The target was a bacterial DUF4258 domain-containing protein, possibly just one domain of it: MINHILSLIDNNEYYITQHAHIEMYEELYTIEDVILGIKNGEIIEQYPEHKRGPCCLISGKTNKNRPIHIVTTTTQEKLIIITVYEPTKPKWISPTKRG

The starting design was an 87-residue minibinder: NSKRRKISKKEFEEKAKEYIREEAKELARIRAQKTEKELIKRLESILKFTLKKIEEFYVDDEGDLLARLKGDEEIYDLFEIDEILVQ

Predicted complex (target, then binder):
């Protein structure tokens, strides 16, 4: 799973939805932040029944050490980046642990 | 050989809002930092923007929404439209 995601990133085979773009604008993440977050991150949750197909939650960090969560599809020929946000309390007591 | 029928903007919008409600529930469970209501508002705002770009509205025999964009000859599903509009 992670190797497929990383391969698609390295080949620029992804797109970011309109919703995710708006989230990035609001949370002040760049496309580079998302890409780096995927490359250095780990899969912490999986959602096999999502309507766009199986997807996962990646927890990573930007080059300024800011935590970032990325939800992306996992089985398609292109990554579809569905949502992006900063994990914060109370729901996330740390970037990898739900409260 | 996919089959589709032309529908009104109103019917398309109502069907799309049903999809939005389900997507908002899913997103709220995943990220949990925005309420379902906030997500519906966001996704409906995106829908209103998207509707402005559409010339003809369709539904196919599987119930999926399709559209032809203004100035375009091809018919796309909602996921394809989203990708086109972020370019």
């Amino acid at each position: 799973m992670i190797n497929h995601i990383l391969s698609l990133i390295d080949n620029n085979e992804y797109y970011i939805t309109q919703h995710a773009h708006i989230e990035m604008y609001e949370e002040l993440y760049t496309i580079e932040d998302v890409i780096l977050g995927i490359k250095n991150g780990e899969i912490i949750e999986q959602y096999p029944e999502h309507k766009r197909g199986p997807c996962c939650l990646i927890s990573g960090k930007t080059n300024k050490n800011r935590p970032i969560h990325i939800v992306t599809t996992t089985t398609q020929e292109k990554l579809i980046i569905i949502t992006v946000y900063e994990p914060t309390k109370p729901k996330w007591i740390s970037p990898t642990k739900r409260g | 050989n996919s089959k589709r029928r032309k529908i009104s903007k109103k019917e398309f919008e109502e069907k799309a809002k049903e999809y939005i409600r389900e997507e908002a529930k899913e997103l709220a469970r995943i990220r949990a930092q925005k309420t379902e209501k906030e997500l519906i508002k966001r996704l409906e705002s995106i829908l209103k923007f998207t509707l402005k770009k559409i010339e003809e509205f369709y539904v196919d025999d599987e119930g999926d929404l399709l559209a032809r964009l203004k100035g375009d000859e091809e018919i796309y599903d909602l996921f394809e439209i989203d990708e086109i509009l972020v370019q």

The site included a helical stretch of the target from Gln18 to Glu27, strand residues such as Tyr15, Tyr47, Thr83 and Tyr85, and loops bearing Lys51, Arg52 and Lys91. The binder met it with three helices and the loop after the first. All structures and outcomes here came from computer predictions assessed at the interface, with nothing measured. Each variant was built on, and compared with, the best design so far, the incumbent. Substitutions always refer to the binder.

The first variant changed glutamine 33 to tryptophan and ranked worse. In the binder's loop, glutamine had lain against the target's Tyr85 and hydrogen-bonded to Thr88 and the Glu86 backbone. Tryptophan kept the Thr88 bond and reached Pro90 but lost the rest, suggesting that a bulky ring fitted this spot poorly.

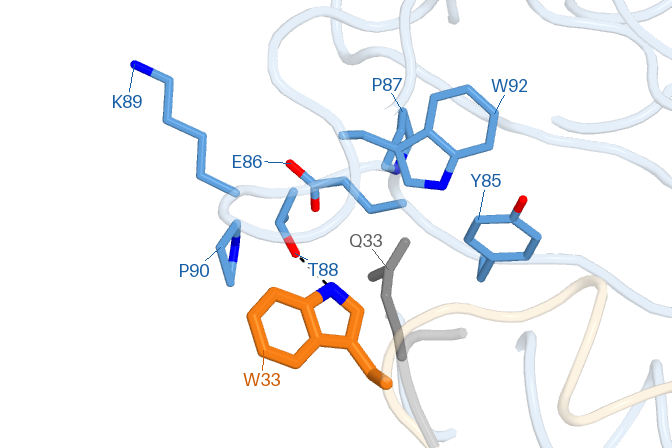
Glutamine 33 (old side chain, gray) to tryptophan (new, orange), with target residues including Tyr85, Thr88 and Pro90 in blue. Throughout, dashed lines are the polar contacts of just the one model drawn; only those that persist from model to model count as bonds in the text.

Changing aspartate 82 to glutamate in the third helix lowered predicted affinity. Aspartate had hydrogen-bonded to the target's Tyr15 and to both the side chain and backbone of Gln18. Glutamate kept the backbone bond and gained a salt bridge to Arg52, but gave up the side-chain bonds. With charge unchanged, the extra length was the likely problem.

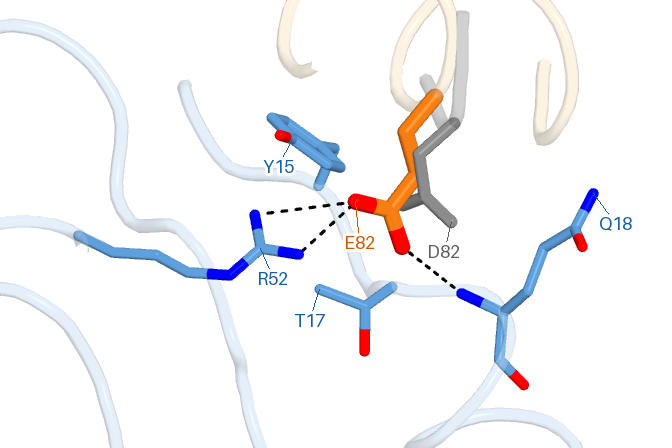
Aspartate 82 to glutamate, with the target's Tyr15, Thr17, Gln18 and Arg52.

Isoleucine 46 to leucine, together with glutamate 83 to methionine, was expected to hurt. In the second helix, leucine covered the target's Gln18, His19 and Ile22 just as isoleucine had. Methionine stayed against Tyr15 and added Ile80, but could not keep glutamate's salt bridge to Lys78. Neither substitution could be blamed individually.

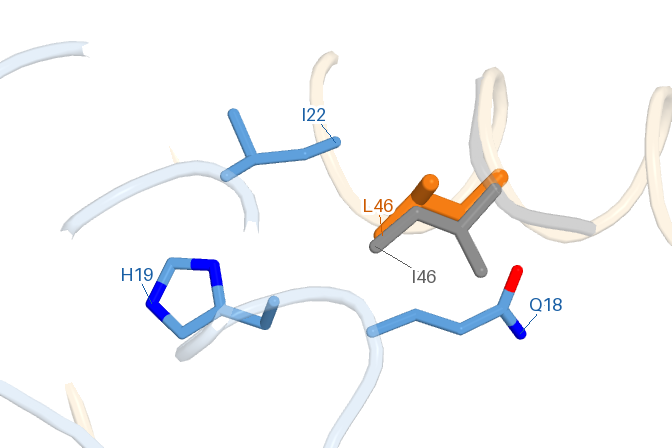
Isoleucine 46 to leucine, by the target's Gln18, His19 and Ile22.

Phenylalanine 49 to isoleucine, paired with aspartate 82 to glutamate, ranked below the incumbent. Phenylalanine had only grazed the target's Gln18 from the second helix, and isoleucine made no lasting contact. Glutamate again reached Arg52, this time losing even the bond to the Gln18 backbone. It had already fared worse alone, so the role of position 49 was unclear.

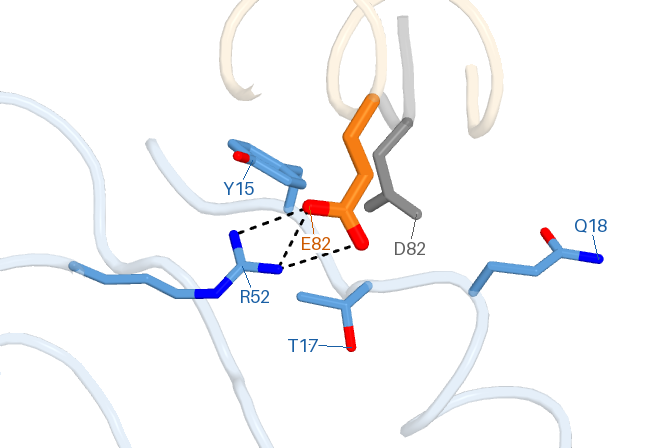
Aspartate 82 to glutamate in the double variant, with the target's Thr17, Gln18 and Arg52.

With valine 86 to isoleucine, near the end of the third helix, predicted affinity was lower. Valine had rested on the target's Gln18 and His21. Isoleucine kept Gln18 but exchanged His21 for Ile16 and Thr17, while the binder's Asp82 lost its bond to Tyr15. The added bulk may have crowded this end of the helix.

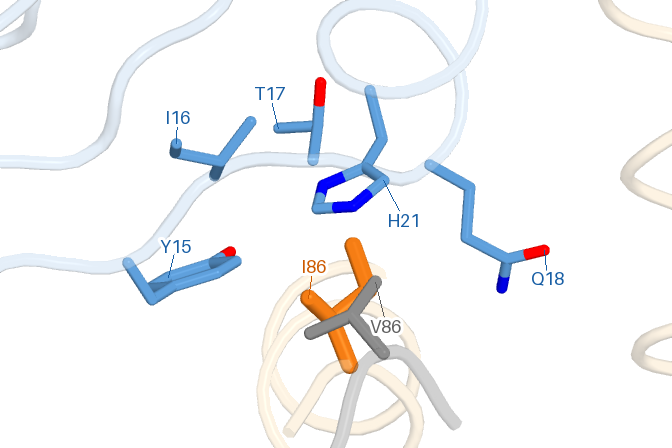
Valine 86 to isoleucine, beside the target's Ile16, Thr17, Gln18 and His21.

Isoleucine 30 to threonine, at the end of the first helix, ranked worse. Isoleucine had leaned on the target's Tyr47, with its backbone bonded to Arg98. Threonine touched Tyr47 and Tyr85, and the backbone bonded to Tyr85 and Trp92 instead. A smaller, more polar side chain was probably a poorer partner for these aromatic rings.

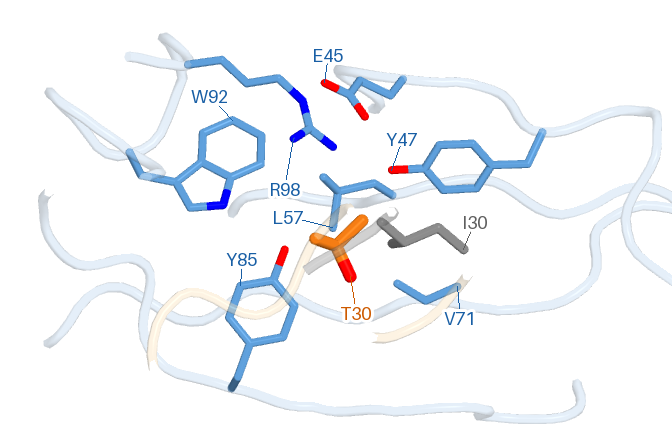
Isoleucine 30 to threonine, among the target's Tyr47, Tyr85, Trp92 and Arg98.

Phenylalanine 49 to histidine was expected to hurt. The faint contact with the target's Gln18 disappeared, and small gains and losses appeared elsewhere. The contacts offered no clear explanation.

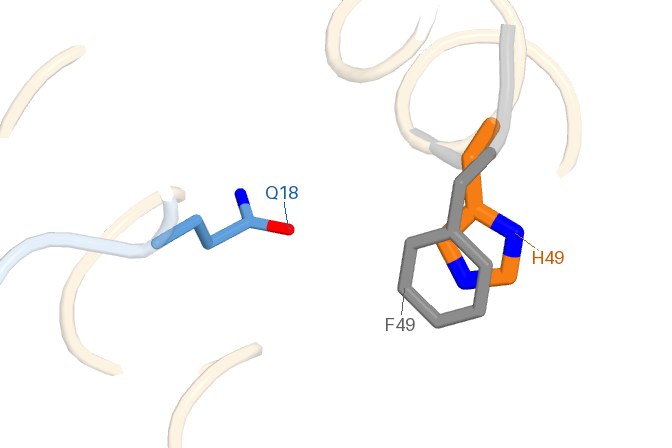
Phenylalanine 49 to histidine, with the target's Gln18.

Combining isoleucine 30 to proline with phenylalanine 79 to leucine gave lower predicted affinity. Proline left the target's Tyr47 for Tyr85, while leucine, in the third helix, left Arg52 for Ile80. Either move could have been responsible, as could the constraint that proline puts on a helix backbone.

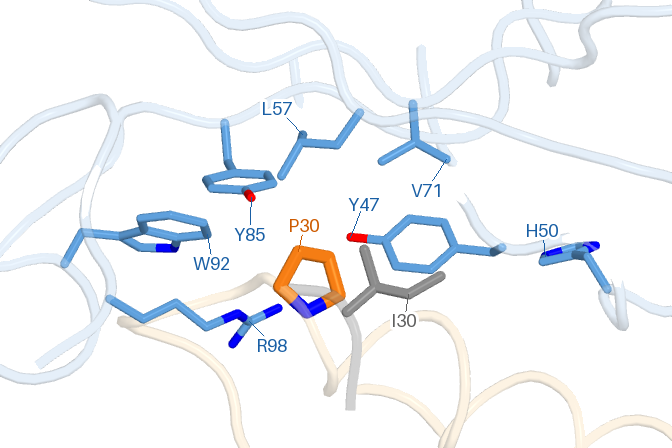
Isoleucine 30 to proline, with the target's Tyr47, Tyr85 and Trp92.

Isoleucine 30 to glutamine ranked far worse. Contact moved from the target's Tyr47 to Tyr85, the binder shifted its pose, and its Glu26 came away from His50. Along with the threonine result, this suggested that a substantial hydrophobic side chain here helped seat the first helix.

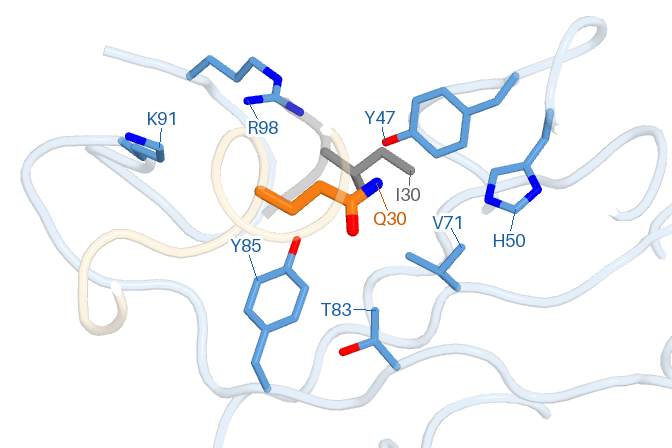
Isoleucine 30 to glutamine, near the target's Tyr47, His50 and Tyr85.

Arginine 31 to glutamine, in the loop, raised predicted affinity and became the incumbent. Arginine had formed a salt bridge with the target's Glu23 and lain on Tyr85. Glutamine kept Tyr85 and hydrogen-bonded to Thr83, while the binder's Lys34 and Arg42 took over the pairing with Glu23. The shorter, neutral side chain apparently added a useful bond while leaving the acid to its neighbours.

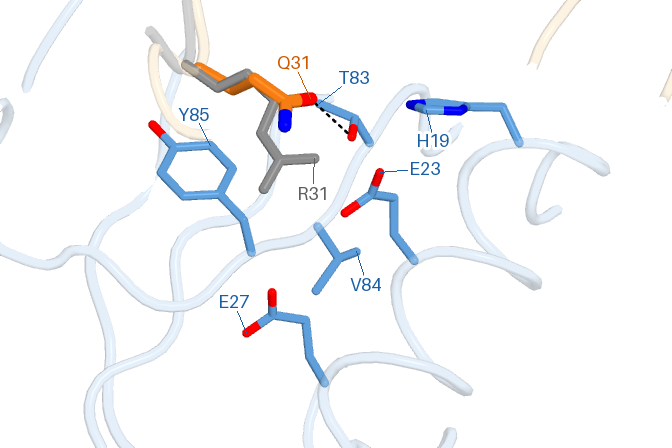
Arginine 31 to glutamine, with the target's Glu23, Thr83 and Tyr85.

Predicted affinity was much lower with aspartate 82 to glycine. The packing against the target's Thr17 and the bonds to Gln18 vanished, leaving only a glancing contact. Glycine also tends to destabilize helices. Since both lengthening and removing the side chain fared worse, aspartate's particular reach seemed to matter.

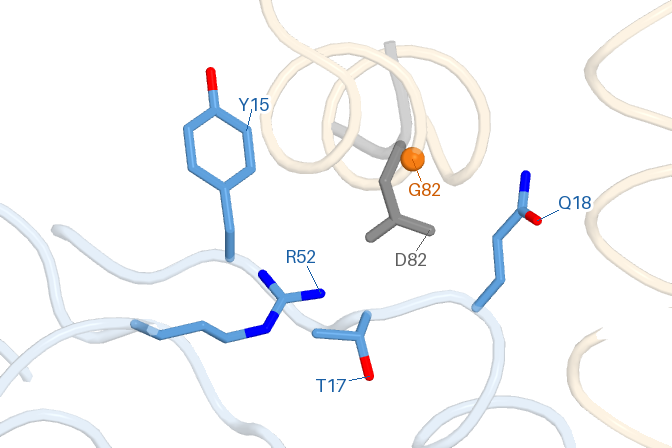
Aspartate 82 to glycine, opposite the target's Thr17 and Gln18.

Phenylalanine 79 to arginine was expected to hurt considerably. The ring had rested against the target's Arg52, whereas arginine scarcely reached either Lys51 or Arg52. An aromatic face can pair well with a positive side chain, and replacing it with another positive charge probably introduced repulsion.

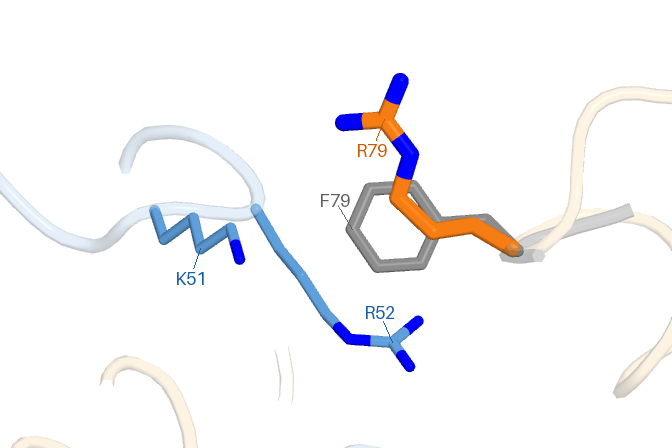
Phenylalanine 79 to arginine, facing the target's Lys51 and Arg52.

Glutamine 31 to tyrosine with alanine 32 to glycine ranked about level with the incumbent and was not kept. Tyrosine stayed on the target's Tyr85 and hydrogen-bonded to Glu23 in place of Thr83. Glycine largely lost alanine's contact with Lys91. The effects may have cancelled, or both may have been small.

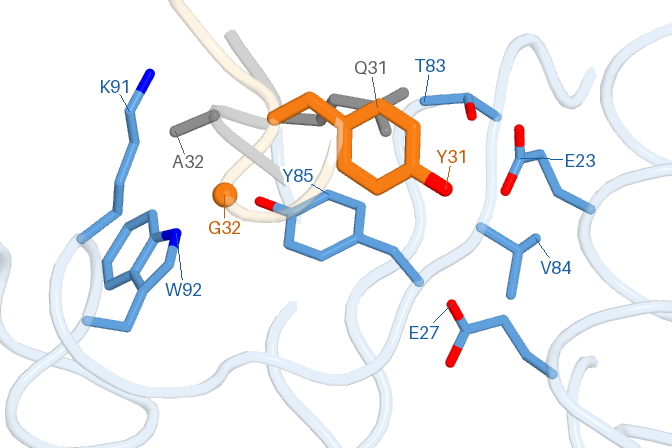
Glutamine 31 to tyrosine and alanine 32 to glycine, with the target's Glu23, Thr83, Tyr85 and Lys91.

Glutamine 33 to asparagine was expected to help, and it was carried forward. The shorter amide left the target's Tyr85 and Thr88 and hydrogen-bonded to Glu23 and Glu27. The binder's Gln31 also gained bonds to His19 and, through its backbone, Lys91. A compact hydrogen-bond donor seemed to settle the loop against the acidic side of the target's helix.

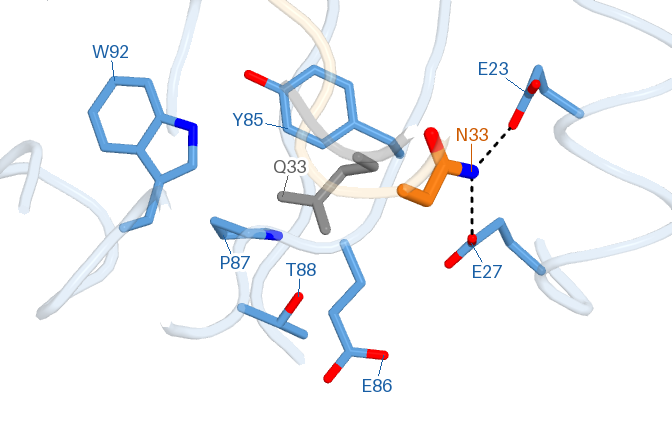
Glutamine 33 to asparagine, with the target's Glu23, Glu27, Tyr85 and Thr88.

Glutamate 26 to phenylalanine plus valine 86 to glycine ranked better, making a new incumbent. In the first helix, phenylalanine kept glutamate's contact with the target's His50 and added Tyr47, a plausible setting for an aromatic ring. Glycine gave up valine's packing on Tyr15, Gln18 and His21, but its backbone hydrogen-bonded to His21. Neither was tried alone, so the gain belonged to the pair.

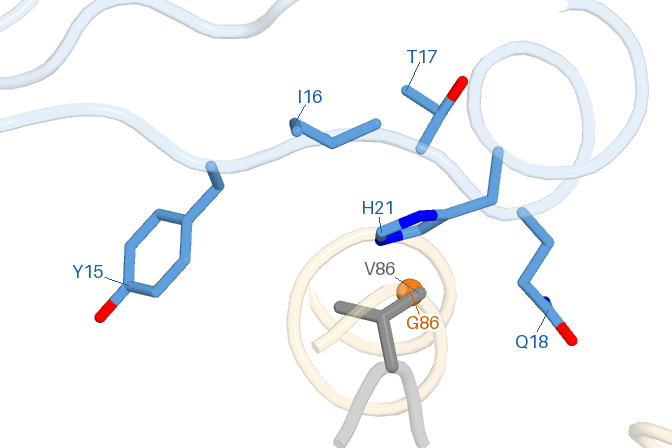
Valine 86 to glycine, beside the target's Tyr15, Gln18 and His21.

Asparagine 33 to arginine lowered predicted affinity. Despite its positive charge, arginine did not pair with the target's Glu23 or Glu27 and bonded to Thr88 instead. Like tryptophan, it was probably too large to sit where asparagine did.

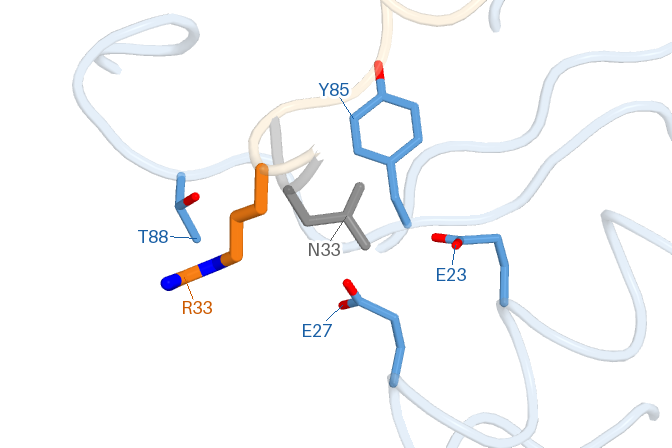
Asparagine 33 to arginine, with the target's Glu23, Glu27 and Thr88.

Serine 2 to proline left predicted affinity essentially unchanged and was not adopted. Neither residue, near the binder's amino terminus, made a lasting contact with the target.

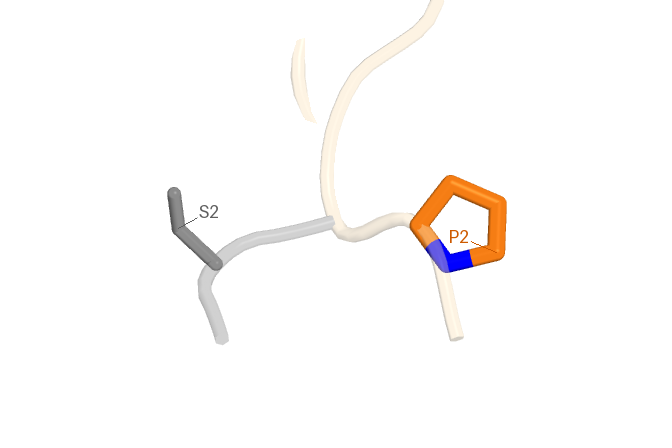
Serine 2 to proline, with the old binder overlaid on the new pose and no target residue near enough to draw.

The best design overall carried glutamate 26 to phenylalanine, arginine 31 to glutamine, glutamine 33 to asparagine and valine 86 to glycine. It ranked far better than the start, with a confidently predicted interface: NSKRRKISKKEFEEKAKEYIREEAKFLARIQANKTEKELIKRLESILKFTLKKIEEFYVDDEGDLLARLKGDEEIYDLFEIDEILGQ

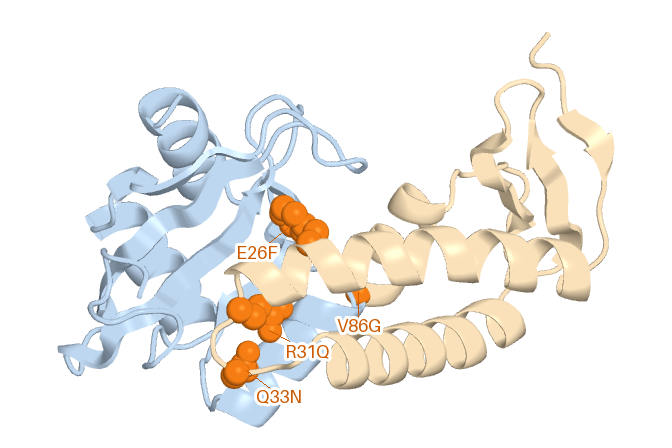
The final complex, with the target pale blue, the binder pale orange and side chains that differ from the start as orange spheres.

For this target, the predictions favored hydrophobic packing beside compact polar groups. The binder's Ile30 suited the patch formed by the target's Tyr47, Leu57 and Tyr85. In the loop, neutral amides did best, with Gln31 reaching the target's His19, Glu23 and Thr83, and Asn33 reaching Glu23 and Glu27. The third helix was best served by an aromatic Phe79 against the target's Lys51 and Arg52, and a short, acidic Asp82 at Thr17 and Gln18. Phe26 and Gly86 were favored as a pair.

The binder's Leu27, Leu43 and Ile46 packed around the target's His19, and its Lys34 and Arg42 paired with Glu23 and Glu26, though none of these was tested alone. The predictions argued against polar side chains at binder position 30, large ones at 33, histidine at 49, positive charge at 79, lengthening or removing the side chain at 82, and extra bulk at 86.